# A nanobody against acyl carrier protein

The surface of acyl carrier protein that this nanobody covers is largely helical, with a patch of exposed hydrophobic side chains beside a run of glutamates that continues through a loop. Nothing here was measured: every structure and every effect on binding is a computed prediction.

Target sequence: MVFERIRTIISTQLNIPEAHMEIDTSFVSELNADSLDIFQIVMALEEEFEIEIPEEYISKIDTIRDAVTYIKIHLGIIEE

Starting nanobody: EVQLVESGGGLVQPGGSLTLSCAASGFSVLNEMSAWYRQAPGKKRELVAGIYSDGNTVYMDSVKGRFTISRDNAKNSVYLQMNSLRAEDTAVYYCATRPRRGGRVRIVWGQGTLVTVSS

Structure prediction before any mutation:
């Protein structure tokens, strides 16, 4: 659920097919995201999930798994 | 009550300059991520420049060195200084900010200001 929603957002923002993405895909090294792309994805994720992503955590997010993990933790009541 | 109002758009010749302003009311932009987007006719809206709460900035490649995003705490405003304007910069420019206070976490958008770069 969370992974698929995040993958769809990334696909839309970067214009890359969802089929090119899996849980451990790296934003920078595999999707070639630059700093503007990362800013854009963060804004889209915050809007979709209605959460705040602190800027200190943005530098720690390398893979789609990192983003999924952060979102699941901050949605708290959704552990599955 | 939460509102963003853009101003500063207009007609300018290639090579010219404009300063876009985005005045916030009902919330503070001091600790908010803010951005300028633009949308040309028939194209998708694209991110032009962003500024993090700590002041770090990001720009699309085609505007680096020409555009500067900034924030003015005293005026509760975000700016886009646009220099060396080109015809391809013609678009409606939108300011976006995510206010943290005021309940729900939702992006606030302005109504847009038109920039036309033409001889």
């Amino acid at each position: 659920m969370v992974f698929e929603r995040i993958r769809t957002i990334i696909s839309t923002q970067l214009n890359i097919p969802e089929a090119h993405m899996e849980i451990d895909t790296s934003f920078v090294s595999e999707l070639n995201a630059d700093s503007l792309d990362i800013f854009q994805i963060v804004m889209a994720l915050e809007e979709e999930f209605e959460i705040e992503i602190p800027e200190e955590y943005i530098s720690k997010i390398d893979t789609i798994r990192d983003a999924v993990t952060y979102i699941k933790i901050h949605l708290g009541i959704i552990e599955e | 009550e939460v509102q963003l109002v853009e101003s500063g758009g207009g007609l300018v010749q290639p090579g010219g300059s404009l300063t876009l302003s985005c005045a916030a009311s009902g919330f503070s932009v001091l600790n908010e991520m803010s951005a300028w987007y633009r949308q040309a006719p028939g194209k998708k809206r694209e991110l032009v420049a962003g500024i993090y709460s700590d002041g770090n900035t990001v720009y699309m490649d085609s505007v680096k060195g020409r555009f500067t995003i900034s924030r003015d705490n005293a005026k509760n405003s975000v700016y886009l200084q646009m220099n060396s304007l080109r015809a391809e910069d013609t678009a409606v420019y939108y300011c976006a900010t995510r206010p943290r206070r005021g309940g729900r976490v939702r992006i606030v958008w302005g109504q847009g200001t038109l920039v036309t770069v033409s001889s």

Numbering is sequential along each chain and follows no antibody scheme. The target's hydrophobic patch comprises L36, F39, V42 and M43, and its acidic edge comprises E46, E47, E50, E52 and E55. Each step makes a change to the running best, initially the starting nanobody, and is judged against it.

## CDR2 and CDR3 across the patch and its edge

Does G50P, in the binder's CDR2, weaken or strengthen binding to the target? It is predicted to weaken binding greatly and is dropped. G50 only grazes the target's F39, and with proline the binder cannot be placed reliably. Proline adds bulk, restricts the backbone and removes an amide hydrogen, any of which could disturb this part of the binding face.

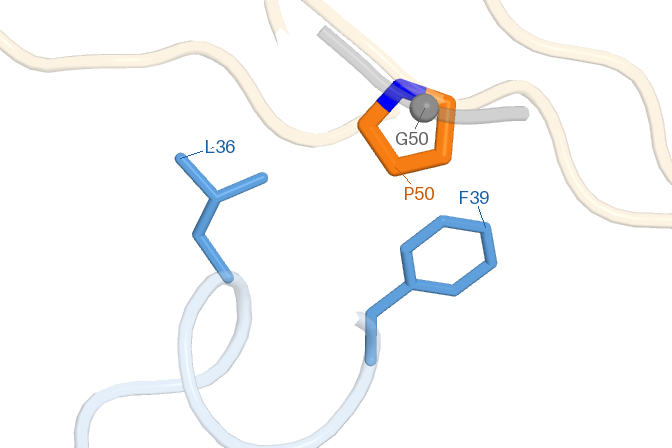
G50P near target L36 and F39, with the old side chain in gray, the new one in orange and target residues in blue. Dashes in these pictures mark polar contacts in a single prediction; the discussion ignores those that don't recur across predictions.

Say we put R100I into the binder's CDR3: gain, loss or no real change in binding? No real change is predicted, so arginine stays. Isoleucine still rests against the target's E52 but cannot form arginine's salt bridge. Binder R98 picks up a bridge to E52 and binder Y52 reaches the target's I58, which may offset the loss.

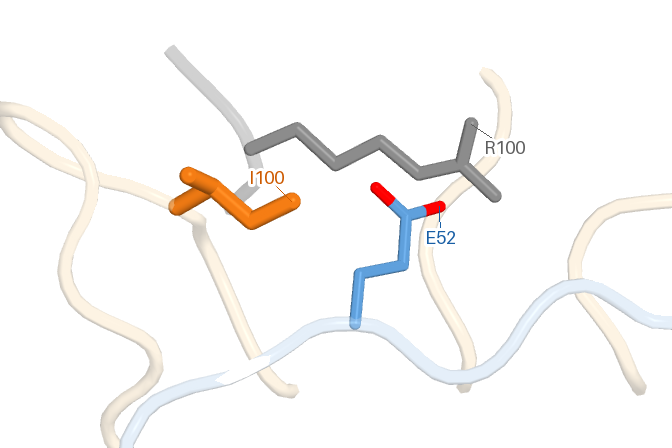
R100I beside target E52.

Should Y52N, in CDR2, go into an affinity-maturation round? No; it is predicted to undermine binding severely. The binder's Y52 lies against the target's F39 and E55, spanning the hydrophobic patch and the acidic edge. The asparagine variant has no dependable modelled fit, plausibly because a short polar group cannot replace the ring's broad surface.

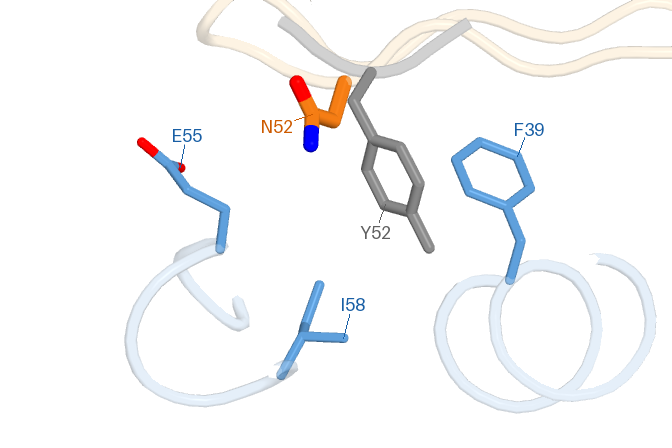
Y52N with target F39, E55 and I58.

Does R98K, in CDR3, give the binder better affinity than the running best has? No, predicted affinity is about equal, and arginine is retained. Lysine preserves both the packing and the salt bridge with the target's E46, suggesting that either long, positive side chain serves. Binder R106 loses its bridge to the target's E50 at little apparent cost.

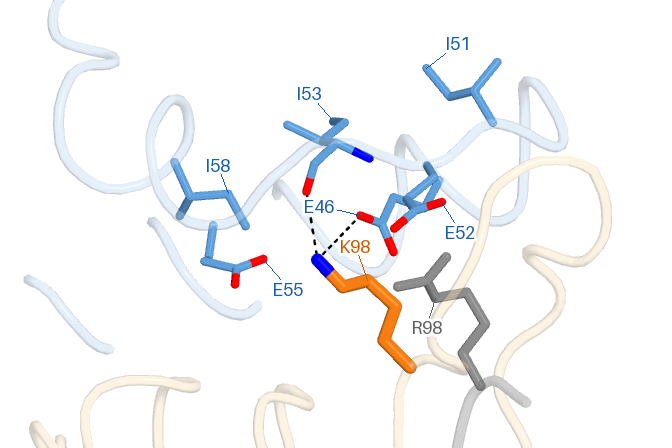
R98K among target E46, I51, E52, I53, E55 and I58.

Does the R98W variant bind more tightly or more loosely than the running best? Far more loosely, by prediction, and it is set aside. Arginine pairs with the target's E46, whereas tryptophan leaves the binder's position uncertain. Since lysine is tolerated, the likely trouble is the lost charge, the rigid bulk of the ring, or both.

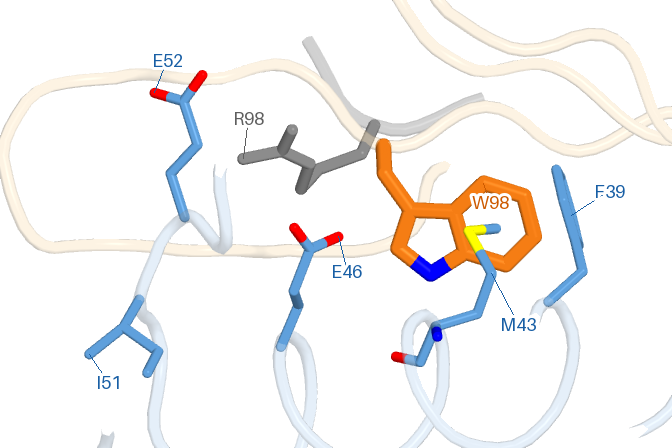
R98W, with the variant overlaid on the earlier design's pose, near target F39, M43, E46, I51 and E52.

If you tried Y52R in the binder, what outcome would you anticipate? The prediction is a decline in binding, so tyrosine stays. Arginine could in principle pair with the target's E55, but no trustworthy complex emerges to show that. A positive charge seems a poor exchange for the ring's contact with target F39 and E55.

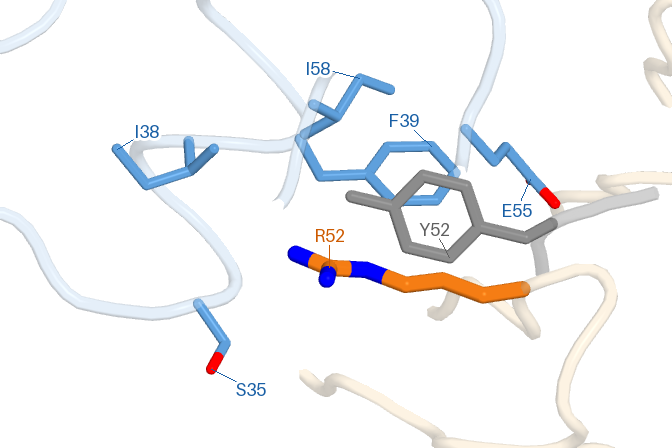
Y52R with target S35, I38, F39, E55 and I58.

## Side chains facing the helices and acidic loop

Does I107Y, in the binder's CDR3, weaken or strengthen binding? It strengthens predicted binding and joins the running best. Isoleucine contacts the target's M43 and E47; tyrosine keeps both and also lies against E46, forming a hydrogen bond to it. A ring tipped with a hydroxyl appears well suited to this border between nonpolar and acidic surface.

Neighbouring contacts shift too. Binder A35 and Y37 replace binder M33 against the target's M43. At the target's E52, binder R98 gains a salt bridge while R100 loses its packing.

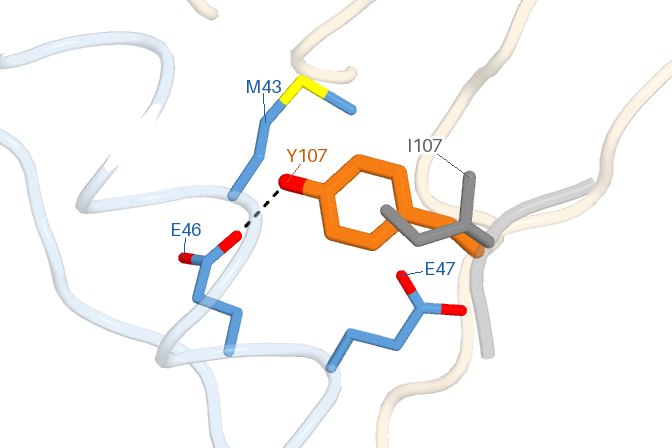
I107Y beside target M43, E46 and E47.

Say we engineer Y52I into the binder: gain, loss or no real change? A large loss of binding is predicted, and the change is discarded. Tyrosine's contacts with the target's F39 and E55 give way to an arrangement too uncertain to interpret. Isoleucine is hydrophobic but short and branched, so hydrophobicity alone seems insufficient here.

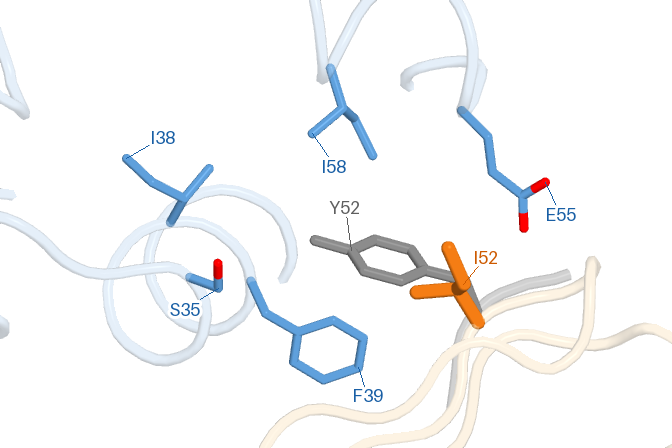
Y52I with target S35, I38, F39, E55 and I58.

Should the binder change R100E go into an affinity-maturation round? It is optional; predicted binding is essentially unaffected, and the running best keeps arginine. The salt bridge to the target's E52 disappears, glutamate finds no lasting contact, and binder Y107 loses its packing against the target's E46. With both isoleucine and a reversed charge tolerated, R100's bridge looks dispensable.

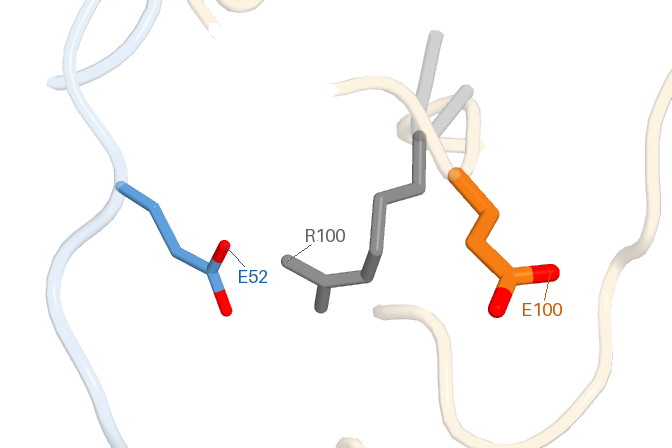
R100E near target E52.

Does D54S, in CDR2, give the binder better affinity than the running best has? Yes, predicted affinity is better, and the change is carried forward alongside I107Y. Aspartate holds a negative charge close to the target's E55, while serine hydrogen-bonds to that glutamate through both backbone and side chain. Binder N56 also gains a hydrogen bond to E55, though binder S53 loses its backbone bond there. Replacing repulsion with a hydrogen-bond donor probably explains the gain.

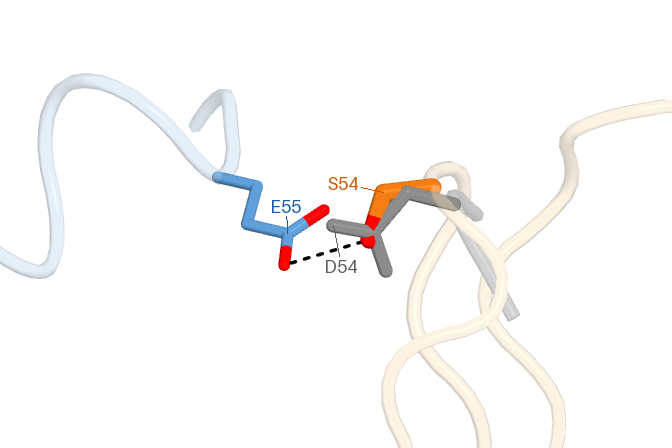
D54S beside target E55.

With S54 now in the binder, does the Y52R variant bind more tightly or more loosely than the running best? Much more loosely, the prediction says, and tyrosine remains. Y52 by now lies against the target's I58 as well as F39 and E55, and arginine again yields no reliable placement. Removing the nearby aspartate does not appear to make the ring any easier to replace.

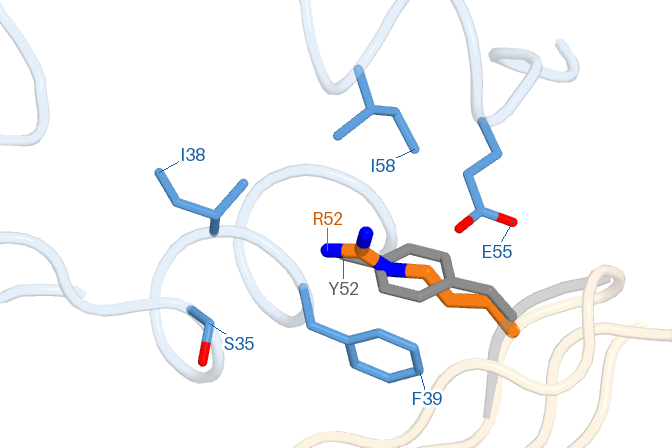
Y52R among target S35, I38, F39, E55 and I58.

## In and around the three CDR loops

If you tried P99Y in the binder's CDR3, what would you expect for binding? The computed outcome is an improvement, and Y99 enters the running best. Neither proline nor tyrosine makes a persistent contact with the target, and binder A35 loses its contact with the target's M43, so the contacts do not explain the gain. One possibility is that removing proline lets the loop settle more favorably.

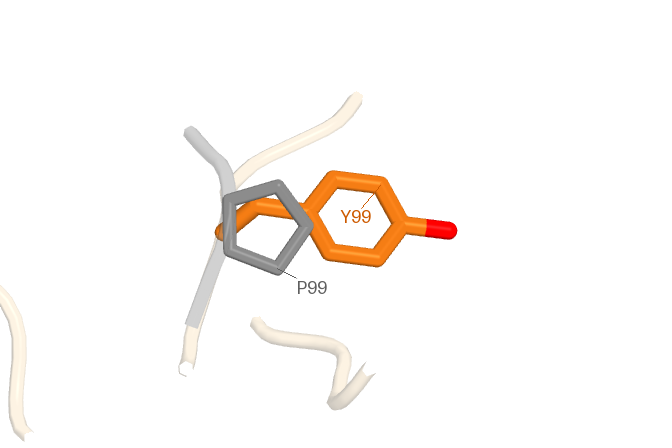
P99Y, with no target residue close enough to be drawn.

Does M33Y, in the binder's CDR1, weaken or strengthen binding? Neither; predicted binding is steady, and methionine stays. Tyrosine keeps methionine's contacts with the target's F39 and V42, reaches E46 and E55, and hydrogen-bonds to the target backbone at I53 and E55. Binder A35 also regains the target's M43, and binder S53 forms a hydrogen bond to E55. The richer interface brings no clear benefit, perhaps because burying polar groups costs about as much as the new bonds return.

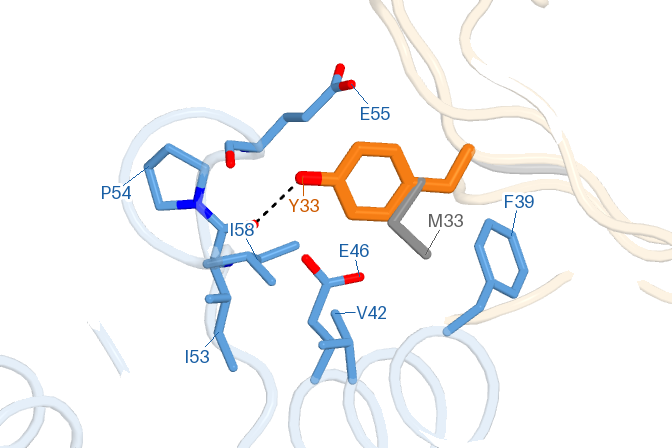
M33Y with target F39, V42, E46, I53, P54, E55 and I58.

Say we make Y52I in the present running best: gain, loss or no real change? The prediction is again a large loss of binding, so the change is left out. This time the modelled complex can be read: isoleucine still meets the target's F39 and E55 but loses tyrosine's contact with I58, and binder N56 loses its hydrogen bond to E55. This suggests that the ring supplies reach and helps hold its CDR2 neighbours in position.

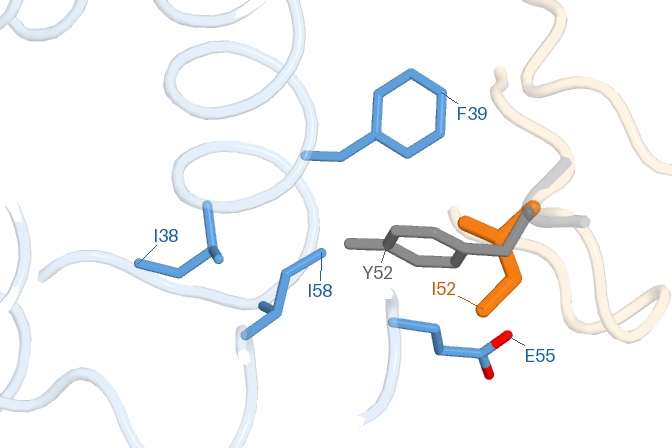
Y52I beside target I38, F39, E55 and I58.

Should Y59H, in the binder's CDR2, go into an affinity-maturation round? It is optional, as modelled binding seems unaffected, and it is not carried forward. Tyrosine and histidine each only brush the target's L36, so there is probably little interaction to win or lose in the swap.

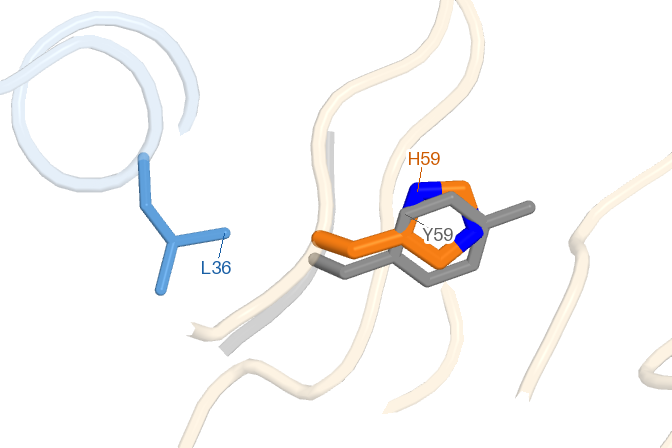
Y59H near target L36.

Does S28T, in CDR1, give the binder better affinity than the running best has? No, computed affinity is about the same, and serine is kept. Neither residue stays in touch with the target, so threonine's extra methyl group presumably has nothing to engage.

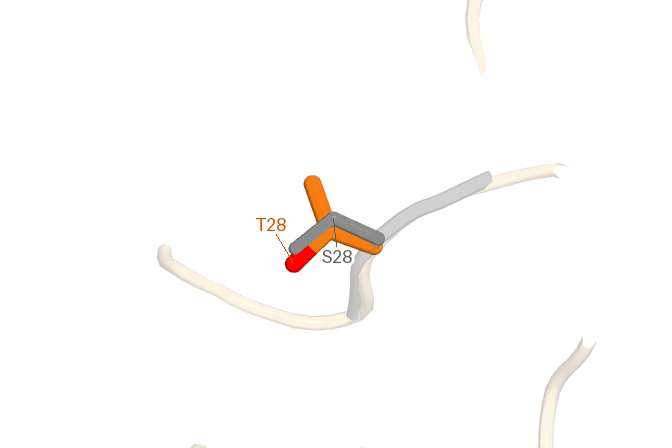
S28T, with no target residue near enough to be shown.

## The whole interface

The best design overall carries D54S, P99Y and I107Y. It is predicted to bind far better than the starting nanobody, and its interface is modelled with confidence.

Final nanobody: EVQLVESGGGLVQPGGSLTLSCAASGFSVLNEMSAWYRQAPGKKRELVAGIYSSGNTVYMDSVKGRFTISRDNAKNSVYLQMNSLRAEDTAVYYCATRYRRGGRVRYVWGQGTLVTVSS

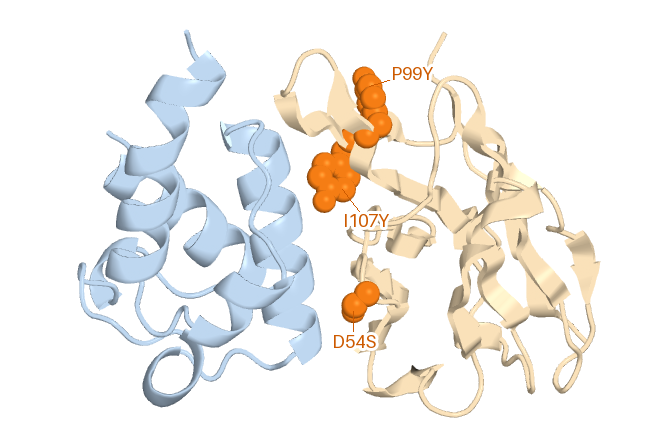
The final complex, with the target in pale blue, the binder in pale orange and the side chains that differ from the start as orange spheres.

The predictions favor a binder that covers the hydrophobic patch with nonpolar and aromatic side chains. Binder M33, A35, L47, Y52 and V58 surround the target's F39, while binder Y37, Y107 and W109 cover its M43, so the framework shares the work with the loops. Tyrosine is strongly preferred at binder position 52, where asparagine, arginine and isoleucine all lower predicted binding.

Along the acidic edge, the predictions favor hydrogen-bond donors and well-placed positive charge: serine at binder position 54 facing the target's E55, and both tyrosine at 107 and arginine or lysine at 98 facing its E46. Tyrosine is also preferred to proline at binder position 99, despite making no lasting contact. Binder positions 28, 33, 59 and 100 tolerate the changes tried, so an extra contact or salt bridge need not improve predicted binding. The choices to avoid in the binder, on these predictions, are proline at 50, loss of the ring at 52, a negative charge at 54 and a bulky, uncharged tryptophan at 98.